# Side-chain substitutions in a minibinder against SdhE

The binder covers a largely nonpolar patch on the FAD assembly factor SdhE from Gammaproteobacteria, made up of helical surface, a tyrosine-bearing loop and the C-terminal tail of the sequence shown.

Target sequence: MKDTSEKKKLTWQCRRGMLELDVILSPFLQQHFDSLSVEQQTIFADLLNEADPDLYTWLMGYGTCDDPRLDQIIQLIRVKMQISQ

Starting binder, 92 residues: SLVRRQHHMLRVFVRKSAQLIENDEVSEDFAERLHARIKELAREFRANARRALRRASGAEAREIREFLRAIPEFERRIDRAVREFRARLRAQ

A model of the two together, with the target as the first chain:
């Protein structure tokens, strides 16, 4: 599990200013991040470096991410946050 | 279709926003921003859906009418959540 300082940084990164994403990403971090494996936590941190339009498209199911690492965590977020097509 | 995507997006956004507000998991400022954003989207999506319905038929028209029926329900959900949240804040 990543330390408190790193989770604090991720908390900040989940506040995108796009409210439609914020209500998905912030609660996912709060509710599910600590139960992820270290590998999954690293992939989640990498996902947060992607641009808001891409994140929105992937999380809402309007398009697929070509990176299988990122797609793995995207699908997990969609399941845990009950986002479906 | 654009209407199906807008319906899905608004459903998810309202559900997640209302849940956070109902569970006291957001600040007053954030709750008010969520409320305002949802009302803005509802207004925009309703107007766009009405325009699209004039040109639609069959399954597309049914989807548009379904969305138009859903929008007031979404608005009622978020209005209630925010109203109750404000009341809880006043009681503290």
């Amino acid at each position: 599990m990543k330390d408190t300082s790193e989770k604090k940084k991720l908390t900040w990164q989940c506040r995108r200013g796009m409210l439609e994403l914020d209500v998905i990403l912030s609660p996912f971090l709060q509710q599910h991040f600590d139960s992820l494996s270290v590998e999954q936590q690293t992939i989640f941190a990498d996902l947060l470096n992607e641009a808001d339009p891409d994140l929105y498209t992937w999380l809402m199911g309007y398009g697929t991410c070509d990176d299988p690492r990122l797609d793995q965590i995207i699908q997990l977020i969609r399941v845990k946050m009950q986002i479906s097509q | 279709s654009l209407v199906r995507r807008q319906h899905h997006m608004l459903r998810v956004f309202v559900r997640k926003s209302a849940q956070l507000i109902e569970n006291d998991e957001v600040s007053e400022d954030f709750a008010e921003r969520l409320h305002a954003r949802i009302k803005e989207l509802a207004r925009e999506f309703r107007a766009n859906a009405r325009r699209a319905l004039r040109r639609a038929s069959g399954a597309e028209a049914r989807e548009i009418r379904e969305f138009l029926r859903a929008i007031p329900e979404f608005e009622r959900r978020i209005d209630r959540a925010v109203r109750e949240f404000r009341a809880r804040l006043r009681a503290q």

All structures are computed, and every change in binding is a model's assessment of the interface rather than a measurement.

In the starting design, binder helix 1 runs from target Tyr62, past Met60 and the tail, to Val23 and Pro27. Helix 2 gathers around target Leu19, and its Arg37 forms a salt bridge with target Glu20. Each mutant is made from and compared with the current lead, initially this design. Substitutions always refer to the binder.

## The connecting loop and the two contact helices

Versus the starting design, the Glu25→Asp mutant is predicted to be the stronger binder. In the binder's loop, Glu25 only grazes target Gln30 and Gln31, and the shorter aspartate has no lasting target contact. The contacts do not explain the gain, but this mutant becomes the current lead.

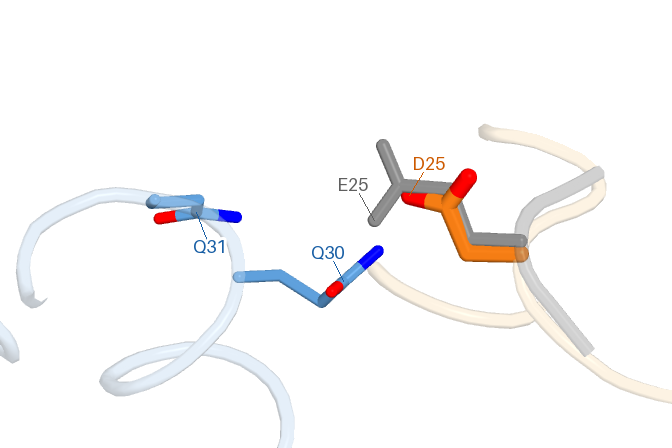
Glu25→Asp beside target Gln30 and Gln31, with the old side chain in gray, the new one in orange and target residues in blue. Throughout, dashed lines are the polar contacts of just the one model drawn; only those that persist from model to model count as bonds in the text.

As a variant of the current lead, Leu34→Phe is a weaker binder in the model. Both side chains reach from helix 2 to target Leu19 and Val23, so the rigid ring may simply fit less well than leucine. Binder Arg33 also leaves the vicinity of the like-charged target Arg15, without net benefit.

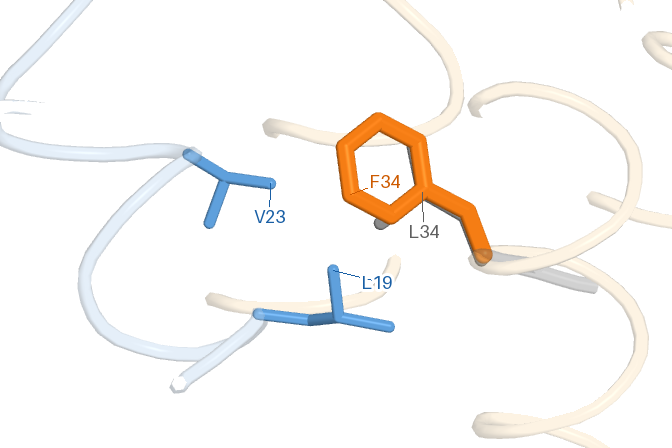
Leu34→Phe with target Leu19 and Val23.

Met9→Gly against the current lead gives a predicted advantage to the mutant. Methionine, on helix 1, lies against target Glu20, Tyr56 and Met60, whereas glycine gives up that packing and hydrogen-bonds through its backbone to target Tyr62. Removing the side chain plausibly lets the helix and the tyrosine settle closer together. Gly9 is carried forward.

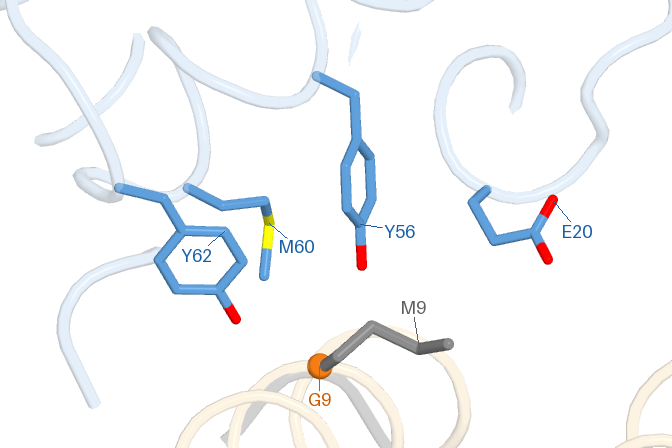
Met9→Gly among target Glu20, Tyr56, Met60 and Tyr62.

Carrying Arg5→Phe and Leu34→Trp, the binder is expected to attach far less firmly. In the lead, Arg5 packs and hydrogen-bonds with target Tyr62 while Leu34 covers target Leu19 and Val23; the mutant cannot be placed reliably. Crowding at position 34 would agree with the Leu34→Phe result, but neither substitution is isolated.

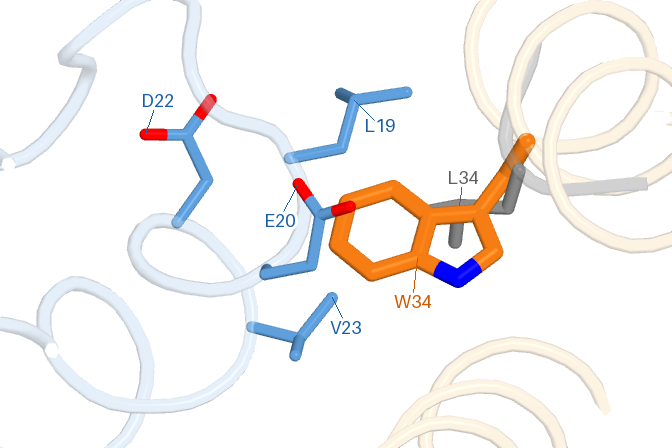
Leu34→Trp, overlaid on the lead's pose, with target Leu19, Glu20, Asp22 and Val23.

Once Gly9→Tyr and Leu34→Glu are introduced, modelled binding is much looser, with no dependable binding geometry. Tyrosine may obstruct the approach to target Tyr62, and glutamate would put a charge against nonpolar target Leu19 and Val23. Either or both could be responsible.

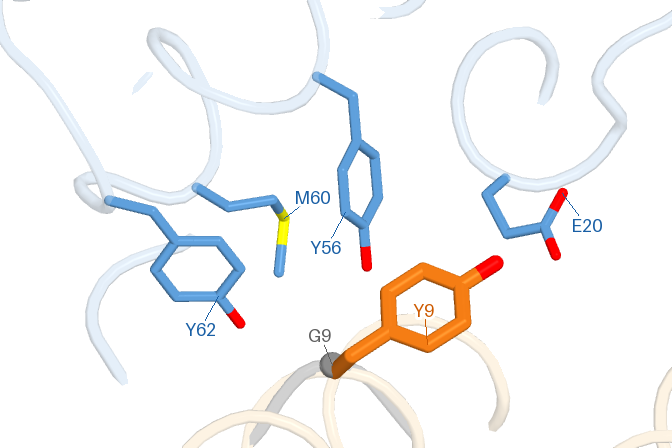
Gly9→Tyr, overlaid on the lead's pose, with target Glu20, Tyr56, Met60 and Tyr62.

Versus the current lead, Gly9→Asn alone is predicted to be a far weaker binder. The complex becomes too uncertain to show whether the backbone bond to target Tyr62 survives. Size is an incomplete explanation, since the larger methionine is accommodated; burying a polar amide near target Tyr56 and Met60 may be the greater cost.

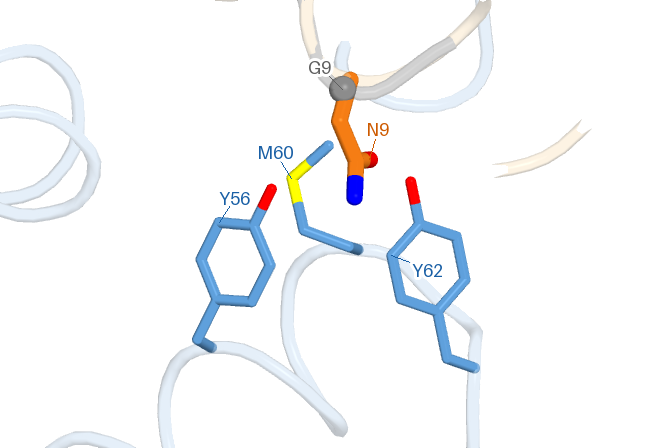
Gly9→Asn, overlaid on the lead's pose, with target Tyr56, Met60 and Tyr62.

## Helix 3 and the flank of helix 2

As a variant of the current lead, Glu73→Arg is computed to be about equally effective. Neither side chain on helix 3 keeps contact with the target, which probably explains why reversing the charge matters so little. Glu73 stays.

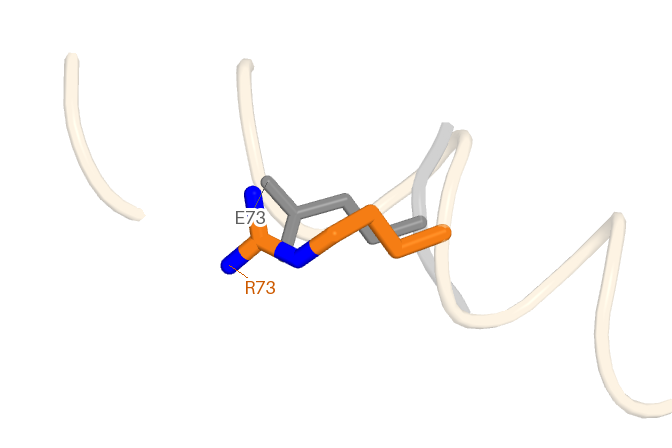
Glu73→Arg, with no target residue near enough to draw.

Arg33→Tyr against the current lead gives a large predicted advantage to the lead. Binder Arg33, on helix 2, sits near target Arg15, so removing its positive charge might seem helpful. Yet the mutant has no reliable placement, and the contacts leave the loss unexplained.

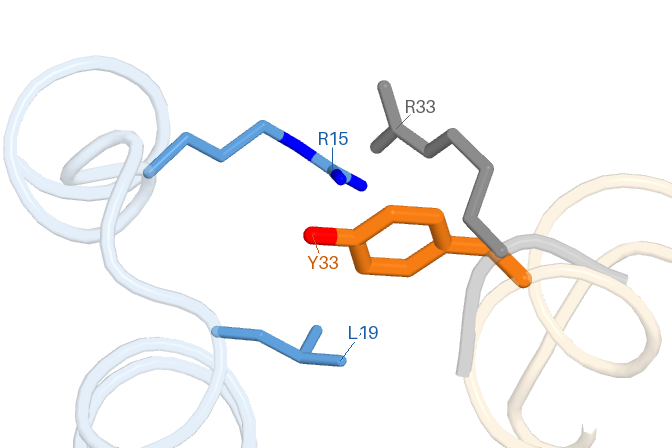
Arg33→Tyr with target Arg15 and Leu19.

## Helix 1 along the target's tail and tyrosine loop

Carrying Val12→Tyr and Arg15→His, the binder is expected to attach with about equal firmness. Tyr12 keeps valine's packing against target Met60 and Ile83, reaches Ile24 and hydrogen-bonds to the Met81 backbone. His15 loses arginine's bonds to the backbone of target Gln82 and Gln85. Binder Lys16 also loses its bond to target Met81, and binder His8 shifts its contacts. Gains and losses may cancel, and neither substitution is kept.

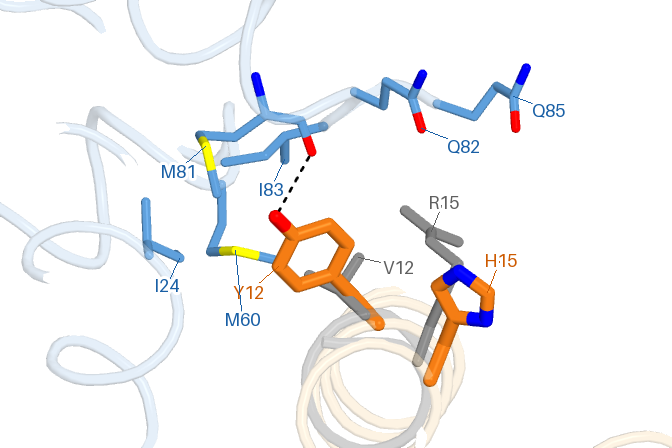
Val12→Tyr and Arg15→His with target Ile24, Met60, Met81, Gln82, Ile83 and Gln85.

With Lys16→Arg in place, predicted binding is looser. Lysine rests against target Val23 and Met81 and hydrogen-bonds to the Met81 backbone. Arginine retains only the Val23 contact, although binder Arg15 gains packing with target Gln85. Since the charge is unchanged, the bulkier guanidinium group may be the difficulty.

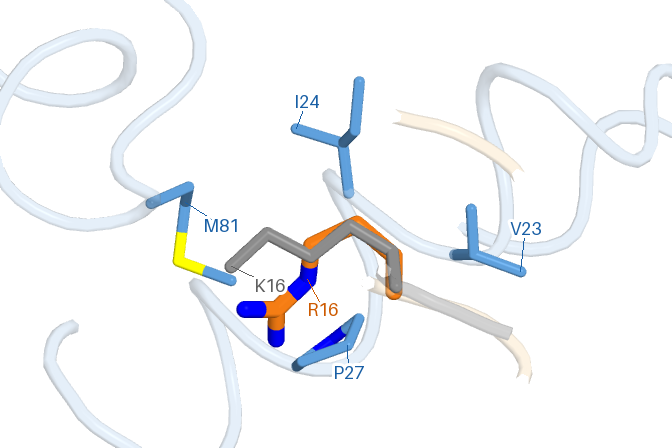
Lys16→Arg with target Val23, Ile24, Pro27 and Met81.

Versus the current lead, the His8→Phe mutant is modelled as the weaker binder. Histidine lies against target Ile83 and hydrogen-bonds to its backbone and to Tyr62. Phenylalanine touches target Met60, Ile83 and Gln85 but cannot make those bonds, suggesting that broader packing does not replace them.

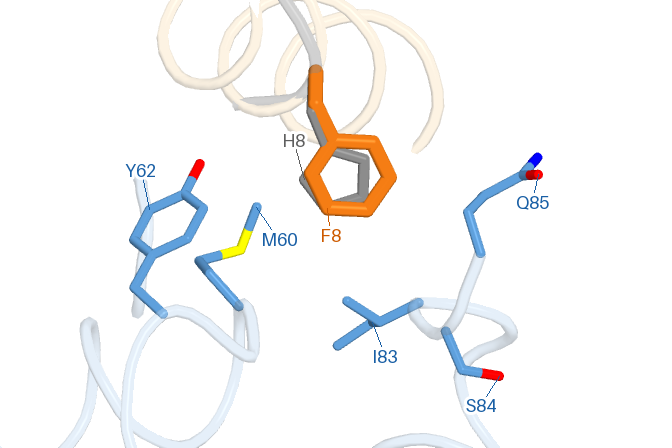
His8→Phe with target Met60, Tyr62, Ile83, Ser84 and Gln85.

As a variant of the current lead, Arg5→Tyr is predicted to bind about equally well. Tyrosine preserves the packing against target Tyr62 and the hydrogen bond from the binder's own backbone. Arginine's additional bond to the Tyr62 backbone disappears and seems dispensable. The lead is unchanged.

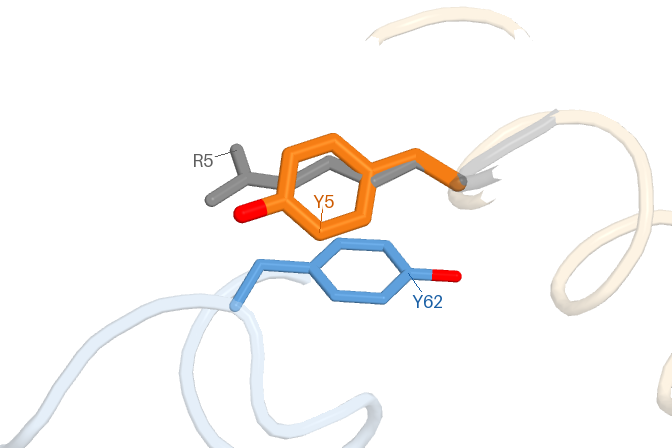
Arg5→Tyr beside target Tyr62.

## The nonpolar patch and its surroundings

Phe13→Asn against the current lead strongly favors the lead in the prediction. Phenylalanine on helix 1 spans target Leu19, Glu20 and Val23, whereas the mutant has no well-defined position on the target. A small polar amide probably cannot replace this nonpolar cover.

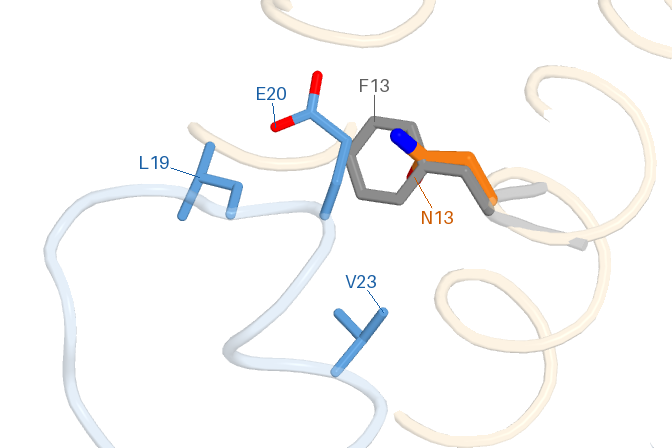
Phe13→Asn, overlaid on the lead's pose, with target Leu19, Glu20 and Val23.

Carrying His8→Asn, the binder is expected to attach less firmly. Asparagine keeps the hydrogen bond to target Tyr62 but loses both packing and bonding with Ile83. Together with His8→Phe, this suggests that histidine is useful because it hydrogen-bonds to the target's loop and tail at once.

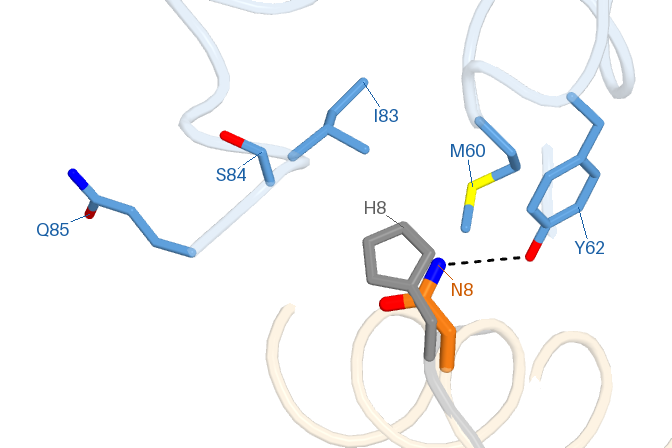
His8→Asn with target Met60, Tyr62, Ile83, Ser84 and Gln85.

Once Ser17→Arg is introduced, computed binding is far looser. Serine on helix 1 only brushes target Val23, and arginine yields no trustworthy complex. The light contact probably conceals a space too tight for a long, charged side chain.

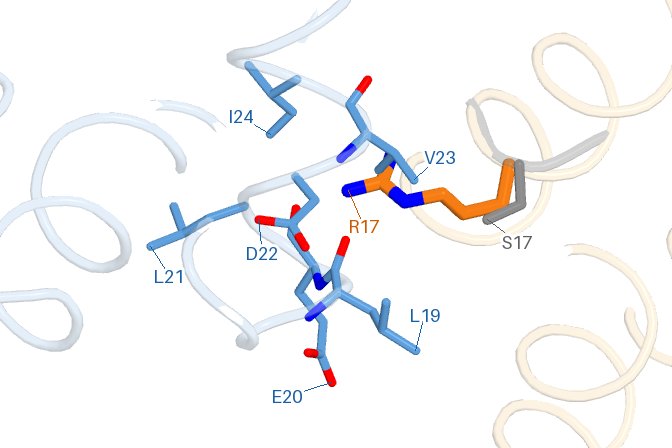
Ser17→Arg, overlaid on the lead's pose, with target residues Leu19 through Ile24.

Versus the current lead, Phe30→Leu is predicted to be about as good a binder. Phenylalanine on helix 2 leans on target Arg15 and Leu19, while leucine scarcely reaches Leu19. This packing may be peripheral, or offset by a new contact between binder His8 and target Met60. Phe30 stays.

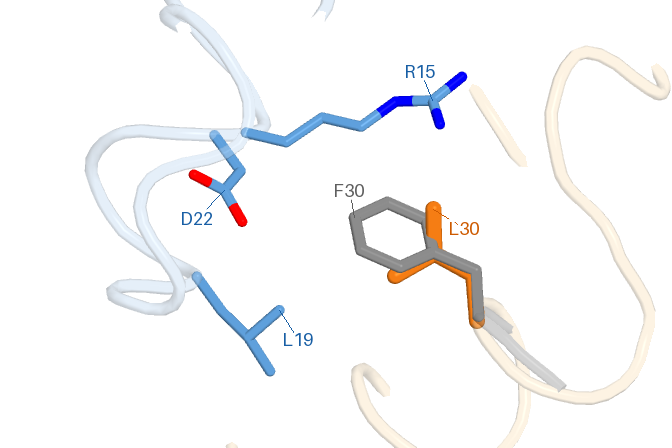
Phe30→Leu with target Arg15, Leu19 and Asp22.

The mutant combining Arg5→Gln and Lys16→Gln is a stronger binder than the current lead in the model. Gln5 keeps the same contacts with target Tyr62 as Tyr5 does. Gln16 gives up target Met81 but still rests against Val23 and now hydrogen-bonds to its backbone. Elsewhere, binder Arg15 bonds to the target Met81 backbone, and binder His8 and Arg11 gain packing with target Met60 and Gln85, respectively. Helix 1 may therefore seat better, although neither substitution can be credited alone. Both are carried forward.

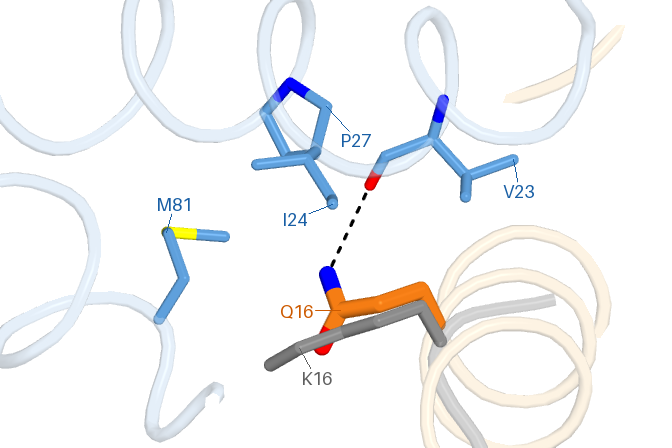
Lys16→Gln with target Val23, Ile24, Pro27 and Met81.

Asp25→Ser against the current lead is roughly a tie in predicted binding. Neither loop residue holds a target contact, and the loss of packing between binder Arg11 and target Gln85 has little apparent cost. Asp25 stays.

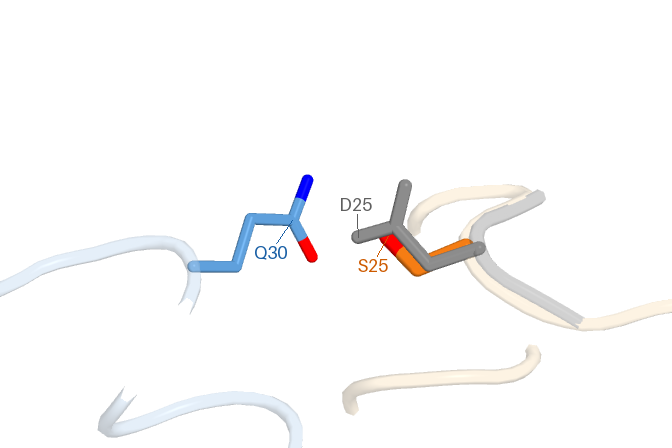
Asp25→Ser near target Gln30.

## What the SdhE surface favors

The best design overall carries Arg5→Gln, Met9→Gly, Lys16→Gln and Glu25→Asp. It is predicted to bind far better than the starting design, with a confidently modelled interface.

Final binder: SLVRQQHHGLRVFVRQSAQLIENDDVSEDFAERLHARIKELAREFRANARRALRRASGAEAREIREFLRAIPEFERRIDRAVREFRARLRAQ

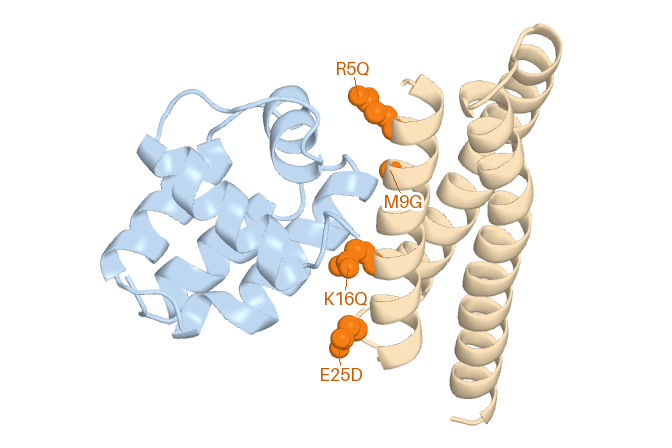
The whole final complex, with the target in pale blue, the binder in pale orange and side chains that differ from the start as orange spheres.

The predictions favor nonpolar cover over target Leu19 and Val23, supplied by binder Phe13 and Leu34. Binder Leu20 and the Arg37 salt bridge border this patch, although neither is varied. Toward target Tyr62 and the tail, the preferred binder residues are glycine at position 9, for a backbone hydrogen bond, and histidine at position 8, to link loop and tail. Glutamines at positions 5 and 16 are favored as a pair, while binder Val12 covers target Met60 and Ile83 and binder Arg15 bonds to the tail's backbone.

Binder positions 5, 30 and 73 show some latitude, as do 12 and 15 when changed together, and aspartate or serine suits position 25. The predictions argue against asparagine at 9 or 13, arginine at 16 or 17, phenylalanine or asparagine at 8, tyrosine at 33 and an aromatic ring at 34. A charge at 34 is also suspect, though it appears only alongside another substitution.